Mutating a minibinder against a Sphingomonas hemerythrin-like protein

The surface this binder covers is a mostly helical patch where the N-terminus of the target, a hemerythrin-like domain-containing protein from Sphingomonas, lies beside helices and a loop from the far end of its chain. The binder is a 67-residue helical minibinder. Every structure and binding effect described here comes from computation, not from measurement.

Target sequence: MQATINLLRSQYDDIARAIGDLMALFDMRYTDAEPMLGAVRMRIAQIIVKHLKTEDELLLTPLRERRLMASIPGCEAIVTETRELRLAYSRHVGTWTARAIEERWSEYVVVTRQLNERLMALCDQKMKNFYPVVLRRILLDPGIDATQRLAVIRQAS

Starting binder: NWVKRRIKIFEEDISAAYSQYGKLSPEKKEKLKELVDLLKELKKTDDKKEIRSLLERMLDLIEEIFD

Predicted structure:
């Protein structure tokens, strides 16, 4: 149980750190930030994808297979917000080409801050109110095999 | 057997707690001793109600130790 929580927490901390690096660039003029912007954006996207994959494999897939999602308070709302936020990020990436960012730097900064604040609020809610409840429910269900947990842990190390 | 998988998970959590033993409060050290004893009981128990009760207490102890 604790190894899974620690993996999810480590990924949350990586997201927070990468967002912090991006926010530091937002305090700069565009010309000063531009050389680092692509790498930071790519790192954030990669870490988010990894985190969502870990969450799905360790938590959501077992719950869905055992039809336990309805037994978890607020699960539908969290899954819905996760999907809506993923779609919002996809639209954001499509809108904000390198040229659009250069032409509308101040606007890019504002909308990207808002999107990242929404992401961090969701991740914090999951860490505090979702993951512990889900993991307890998984460990108490005789029909759930914990083998997938070991595969994810090996990948993270 | 699904209980064996839970035993392995709890053994990993116990090992993690012992790796930081010197940093544990006296209260958390006592909880860790209880957790080890409950794991021994879990290994011996075939009764479904006792297994459920042991797992619930063991999960409470883990949350308290790693708080």
């Amino acid at each position: 149980m604790q190894a899974t929580i620690n993996l999810l927490r480590s990924q949350y901390d990586d997201i927070a750190r990468a967002i912090g690096d991006l926010m530091a660039l937002f305090d700069m003029r565009y010309t000063d930030a531009e050389p680092m912007l692509g790498a930071v954006r790519m790192r954030i996207a990669q870490i988010i994808v990894k985190h969502l994959k870990t969450e799905d494999e360790l938590l959501l897939t077992p719950l869905r297979e055992r039809r336990l999602m309805a037994s978890i308070p607020g699960c539908e709302a969290i899954v819905t917000e996760t999907r809506e936020l993923r779609l919002a990020y996809s639209r954001h990436v499509g809108t904000w080409t390198a040229r659009a960012i250069e032409e509308r730097w101040s606007e890019y900064v504002v909308v990207t801050r808002q999107l990242n604040e929404r992401l961090m609020a969701l991740c914090d809610q999951k860490m505090k109110n979702f993951y512990p409840v889900v993991l307890r429910r998984i460990l108490l269900d005789p029909g759930i095999d914990a083998t997938q947990r070991l595969a994810v842990i090996r990948q993270a190390s | 057997n699904w209980v064996k998988r839970r035993i392995k998970i709890f053994e990993e959590d116990i090992s993690a707690a012992y790796s930081q033993y010197g940093k544990l409060s006296p209260e958390k050290k006592e909880k860790l001793k209880e957790l080890v004893d409950l794991l021994k009981e879990l290994k011996k128990t075939d009764d479904k109600k006792e297994i459920r009760s042991l797992l619930e207490r063991m999960l409470d102890l883990i949350e308290e130790i790693f708080d």

The binder starts out using helices 1 and 3. On helix 1, W2 rests on target P142, R6 hydrogen bonds to the target backbone at I138, L139, D141 and I144, and D13 does so at M1 and Q2. Binder R5 and E12 form salt bridges with target D145 and R149, respectively. On helix 3, R52 and E56 lie against target L140, L59 meets target R136, L139 and L140, D60 and E63 pair with target R136, and F66 covers target Q2. Each variant is a single binder mutation made on the running best and compared with it.

L59W, in helix 3, is predicted to diminish binding sharply. The leucine sits against target R136, L139 and L140, while the tryptophan gives up L140 and reaches M1, P132 and L135. Binder D13 loses its hydrogen bond to target M1, and binder E56 and E63 lose their polar links to target R136. The bulky ring probably gains its reach by disturbing its neighbours, and the starting design is kept.

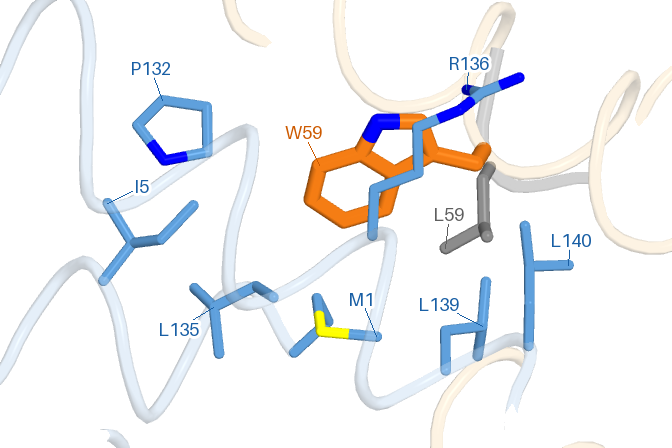
L59W with the old side chain in gray, the new one in orange and target residues, including M1, P132, R136 and L139, in blue. Throughout, dashed lines are the polar contacts of just the one model drawn; the text counts only contacts that most of the models share.

For L59I, the predicted effect is positive. Isoleucine keeps the leucine's contacts with target R136, L139 and L140 and adds M1, although a backbone hydrogen bond between binder E56 and target R136 disappears. It has the same size as leucine but branches closer to the backbone, a shape that seems to fit this site better. This variant becomes the running best.

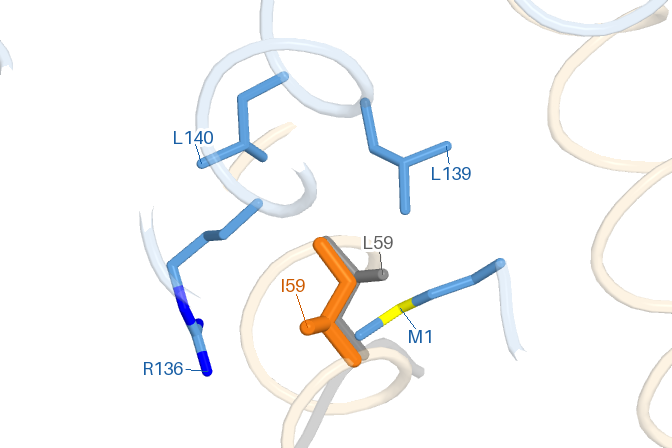
L59I among target M1, R136, L139 and L140.

F66N, at the end of helix 3, is expected to hurt badly. The phenylalanine lies over target Q2, and with asparagine there the binder can no longer be placed reliably on the target. A small polar amide presumably cannot replace the ring's broad surface. F66 stays.

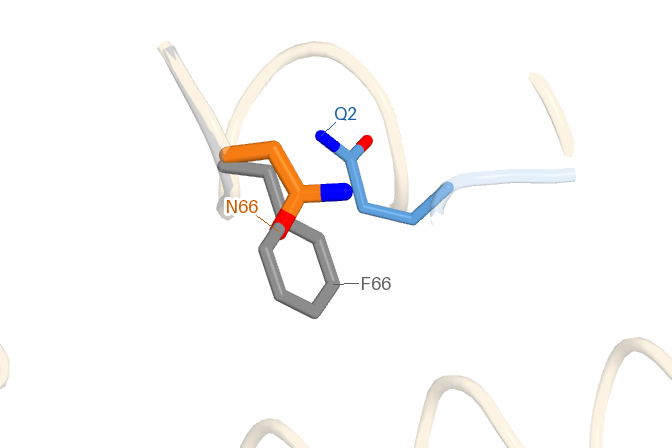
F66N beside target Q2, with the variant overlaid on the earlier design's placement.

In helix 1, D13S is predicted to be strongly deleterious. The aspartate contacts target M1 and Q2 and hydrogen bonds to the Q2 backbone, whereas serine only grazes these residues. Elsewhere, binder I62 picks up target M1 and binder R5 loses its packing against target D145. A carboxylate suits the exposed backbone NH groups at the start of a helix, and serine is likely too short to substitute.

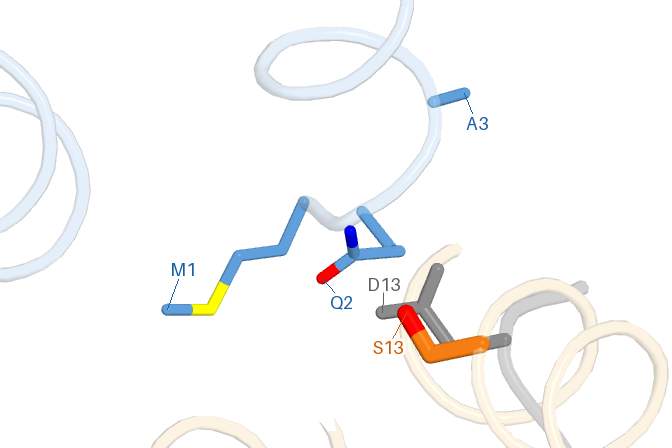
D13S next to target M1, Q2 and A3.

D13T also has a large negative predicted effect. Threonine loses the backbone hydrogen bond and keeps just a faint touch on target Q2, and new contacts from binder I9 to target T147 and L150 do not compensate. Together with the serine result, this suggests that a small hydroxyl side chain cannot match aspartate's reach and charge. D13 is retained.

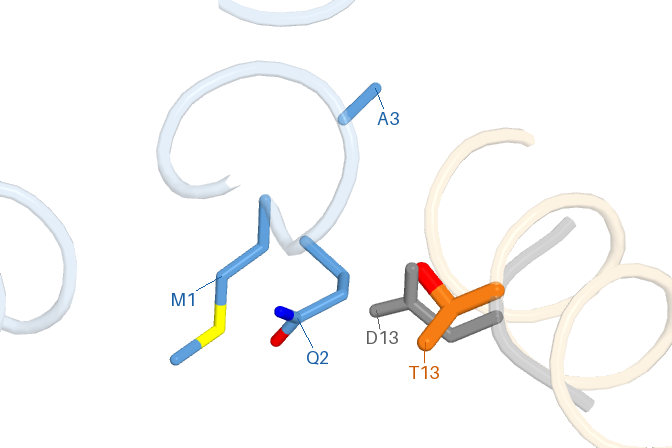
D13T with target M1, Q2 and A3.

R5A, in helix 1, is predicted to boost binding. It removes a salt bridge with target D145 and leaves a methyl group against target A146, while binder I9 gains contact with target L150. Exposed salt bridges often contribute little because water competes for both partners, and a short side chain may let the helix settle more comfortably. R5A joins L59I in the running best.

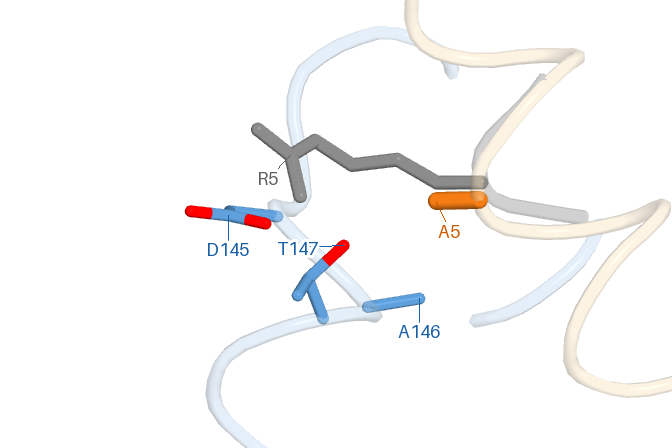
R5A facing target D145, A146 and T147.

At the same position, A5L is expected to hurt a great deal. Alanine fits against target A146, but the leucine variant has no dependable bound arrangement to inspect. Since alanine outperforms both arginine and leucine, limited room is a reasonable guess. A5 stays.

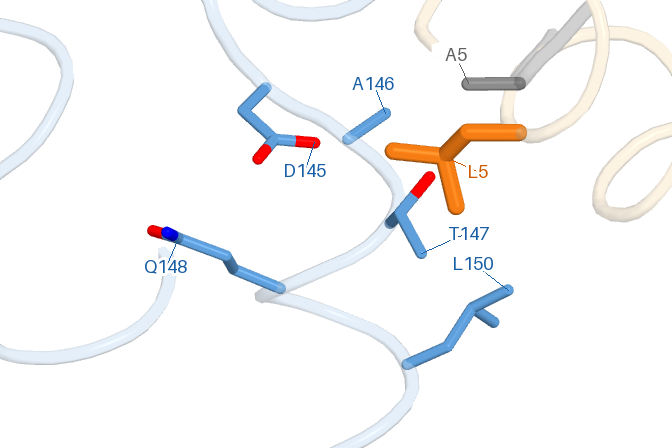
A5L superimposed on the earlier complex, near target D145, A146, T147 and L150.

The predicted effect of W2A, at the start of helix 1, is strongly negative. In the running best the tryptophan lies against target loop residues D141 and P142, while alanine merely brushes P142 and I144. Aromatic rings stack well on proline, and losing that surface is the likely cost. W2 is kept.

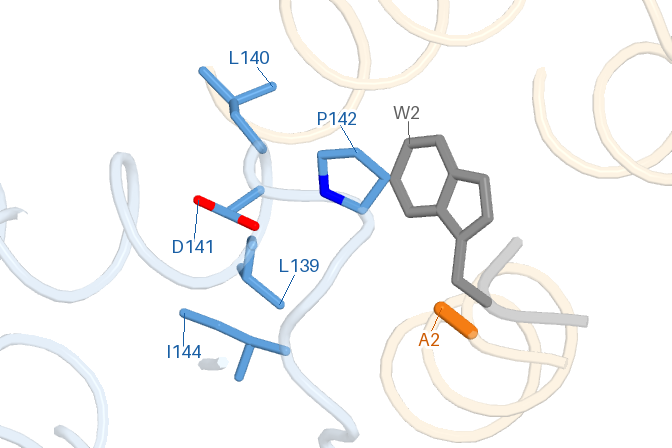
W2A beside target D141, P142 and I144.

E12A, also in helix 1, is predicted to diminish binding greatly. The glutamate has only marginal contact with target L150 at this stage, as does the alanine with target A3. However, the whole binder shifts: its W2 leaves target P142 for P62 and I138, its F10 meets target L139, and its R6 loses hydrogen bonds to the target backbone at I138 and I144. That rearrangement may account for the penalty, but the local contacts do not explain why it happens. E12 remains.

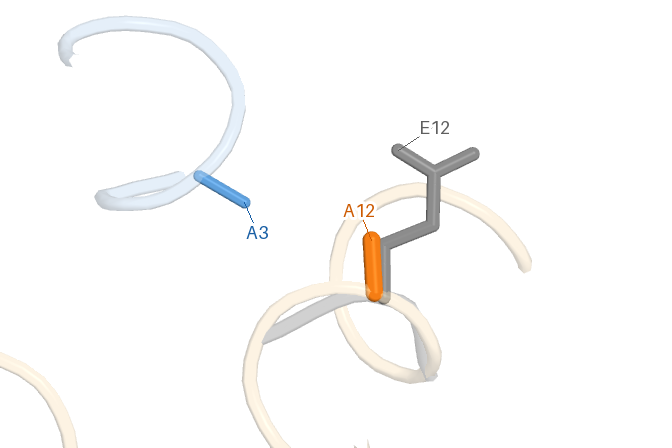
E12A near target A3, with the previous binder overlaid on the variant's placement.

Back in helix 3, I59D is predicted to be severely deleterious. Isoleucine nestles among target M1, R136, L139 and L140, and with aspartate the modelled complex becomes uncertain. Burying a charge in these largely nonpolar surroundings is probably too costly, even with an arginine nearby. I59 stays.

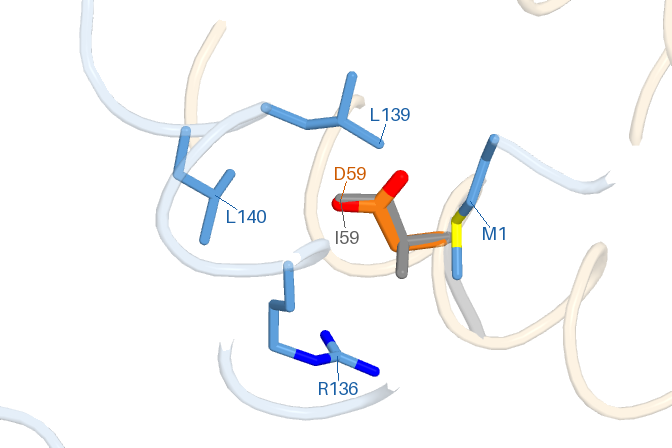
I59D overlaid on the earlier complex, among target M1, R136, L139 and L140.

D60E, one position along, has a negative predicted effect. Aspartate forms a salt bridge with target R136, but glutamate hardly engages it, and binder E63 loses its own bridge to that arginine. The charge is unchanged, so the extra methylene appears to upset the geometry of the shared pairing. D60 is retained.

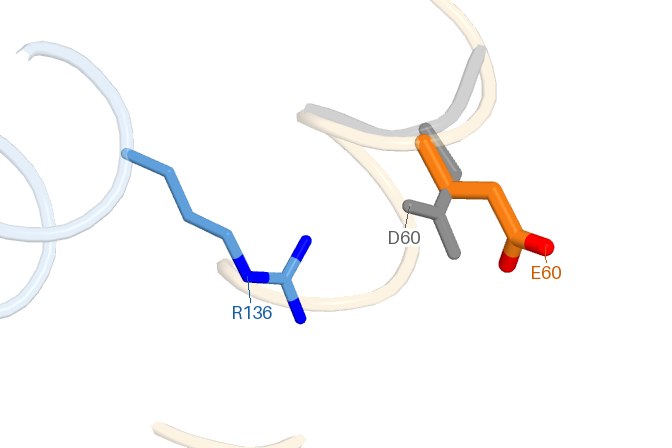
D60E opposite target R136.

A16I, in helix 1, is expected to help. Alanine makes no consistent contact with the target, whereas isoleucine reaches target A3, and binder D13 gains a hydrogen bond to the backbone of that same residue. The larger nonpolar side chain plausibly extends the interface and steadies the aspartate one turn away. A16I is carried forward with R5A and L59I.

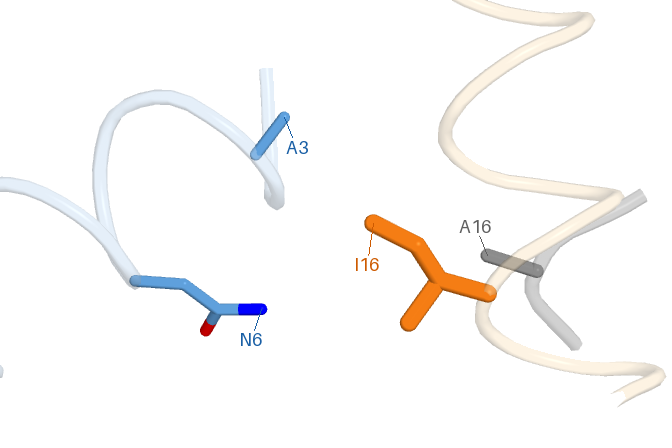
A16I alongside target A3 and N6.

E30A, in helix 2, is predicted to be neutral. Neither glutamate nor alanine has a lasting contact with the target here, which fits a position away from the interface. The mutation is not adopted.

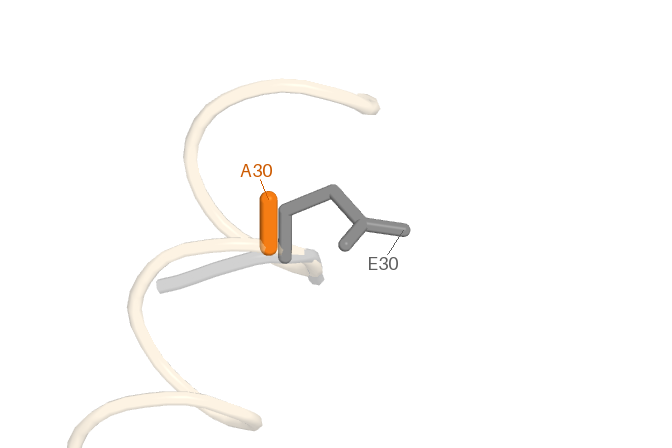
E30A, with no target residue close enough to draw.

W2F is predicted to diminish binding. Tryptophan rests on target P142, and phenylalanine keeps that contact while also touching D141, so the contacts alone do not explain the drop. The penalty is milder than it is for alanine, consistent with a preference for a large aromatic surface at this end of helix 1. Tryptophan stays.

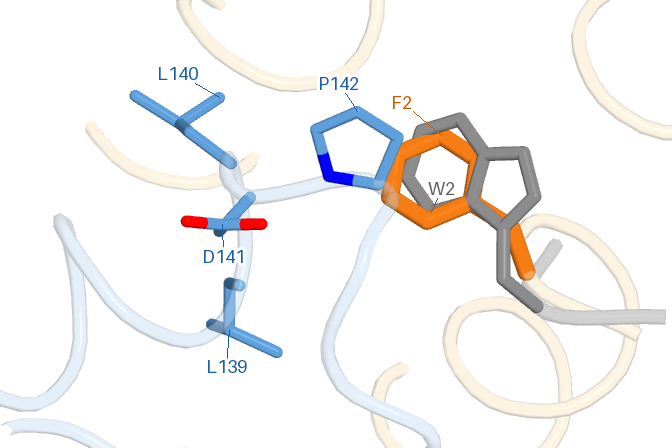
W2F near target L139, L140, D141 and P142.

With A5S, predicted binding is essentially unchanged. In the current running best, this helix 1 alanine only skims target T147, and serine sits against target A146. Given the arginine and leucine results, small size seems to matter more here than polarity. The running best keeps alanine.

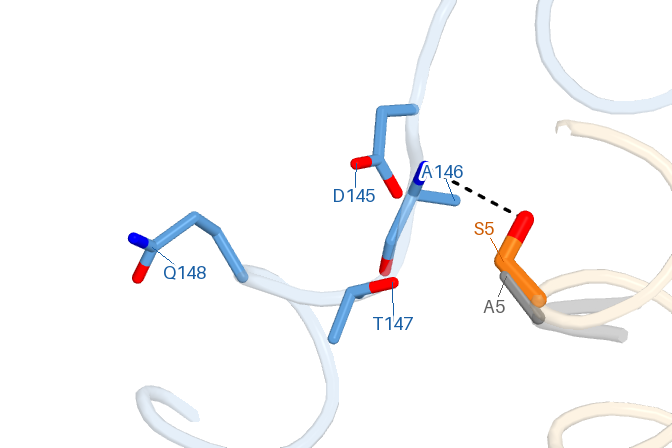
A5S facing target D145, A146, T147 and Q148.

L55Y, in helix 3, is expected to hurt considerably. Leucine makes a nonpolar contact with target L140, and the tyrosine variant does not settle into a convincing complex. Its longer, rigid ring and polar tip may be hard to accommodate, though no reliable structure shows this. L55 is kept.

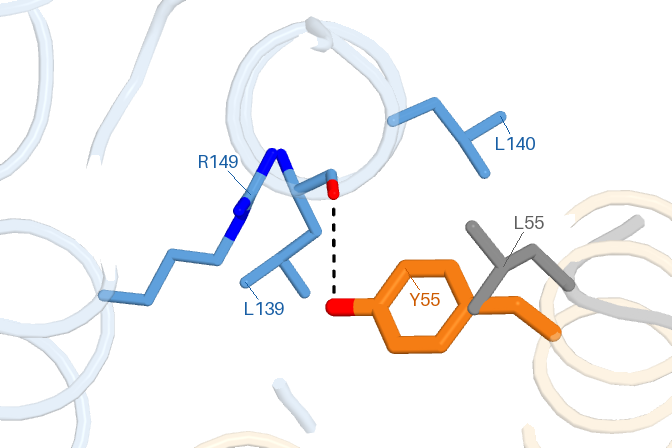
L55Y with target L139, L140 and R149.

For I9V, in helix 1, the predicted effect is neutral. Isoleucine touches target L139 and L150, and valine, one carbon smaller, keeps only L139. The L150 contact therefore seems to contribute little by itself. I9 remains in the running best.

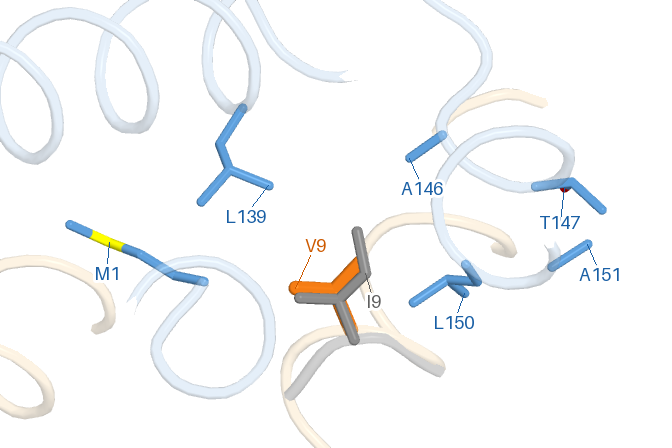
I9V near target M1, L139, T147 and L150.

E56W, in helix 3, is predicted to be highly deleterious. The glutamate lies against target L140, while the tryptophan leaves the binder's position in doubt. Glutamate can offer its methylene groups to a leucine, but that does not imply room for an indole, and crowding is one possible cause. E56 stays.

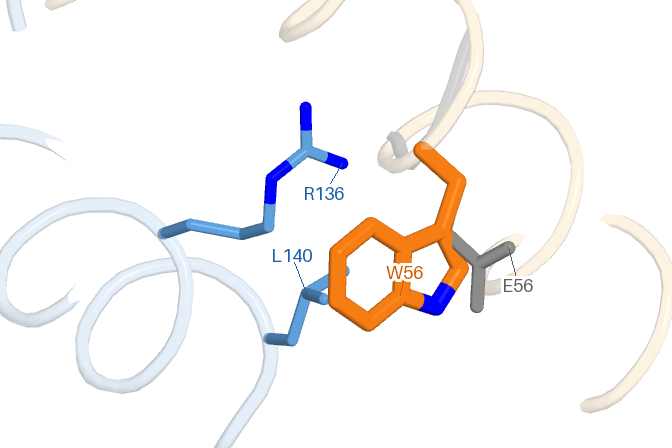
E56W superimposed on the earlier complex, beside target R136 and L140.

D60F has a strongly negative predicted effect. It removes the helix 3 carboxylate that pairs with target R136, and no trustworthy bound structure emerges. Aromatic rings can stack on arginine, but this result and D60E suggest that the site prefers both a negative charge and aspartate's length. D60 is kept.

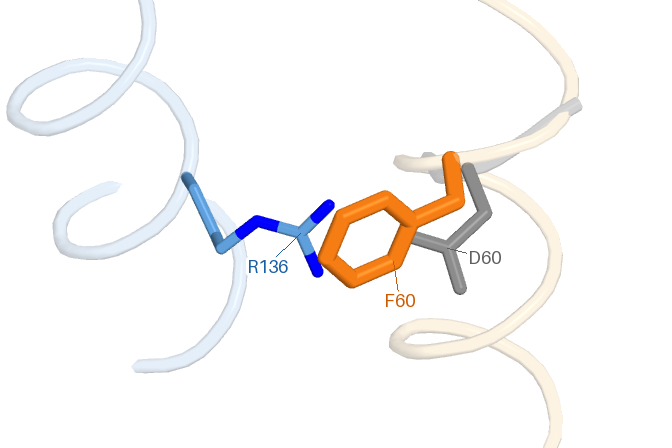
D60F overlaid on the earlier complex, opposite target R136.

The best design overall carries R5A, A16I and L59I. It is predicted to bind far better than the starting design, and its interface is modelled with confidence.

Final binder: NWVKARIKIFEEDISIAYSQYGKLSPEKKEKLKELVDLLKELKKTDDKKEIRSLLERMIDLIEEIFD

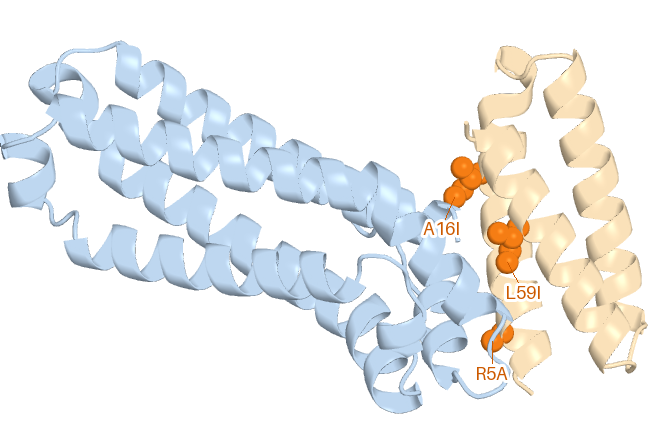
The final complex, with the target in pale blue, the binder in pale orange and the side chains changed by R5A, A16I and L59I as orange spheres.

Against this target, the predictions favor a binder that covers target L139 and L140 with medium-sized aliphatic side chains. Isoleucine is the best residue tried at binder position 59, where it also reaches target M1. Leucine suits position 55, and either isoleucine or valine serves at position 9. At the ends of the binder chain they favor aromatics, with tryptophan at position 2 against target P142 and phenylalanine at 66 against target Q2.

The favored polar contacts are specific. Binder position 13 calls for aspartate to hydrogen bond with the target's N-terminal backbone, with isoleucine at 16 covering target A3. Position 60 calls for aspartate to share target R136 with binder E63. Binder R6 holds the target backbone around the loop in the final model, although no variant tests it. Position 5 does best with alanine or serine, and glutamate is worth keeping at 12 despite its modest contacts.

The predictions argue against large side chains at binder position 5, bulky aromatics at 55, 56, 59 or 60, a negative charge at 59, smaller replacements for the aromatics at 2 and 66, and even conservative-looking swaps for the aspartates at 13 and 60.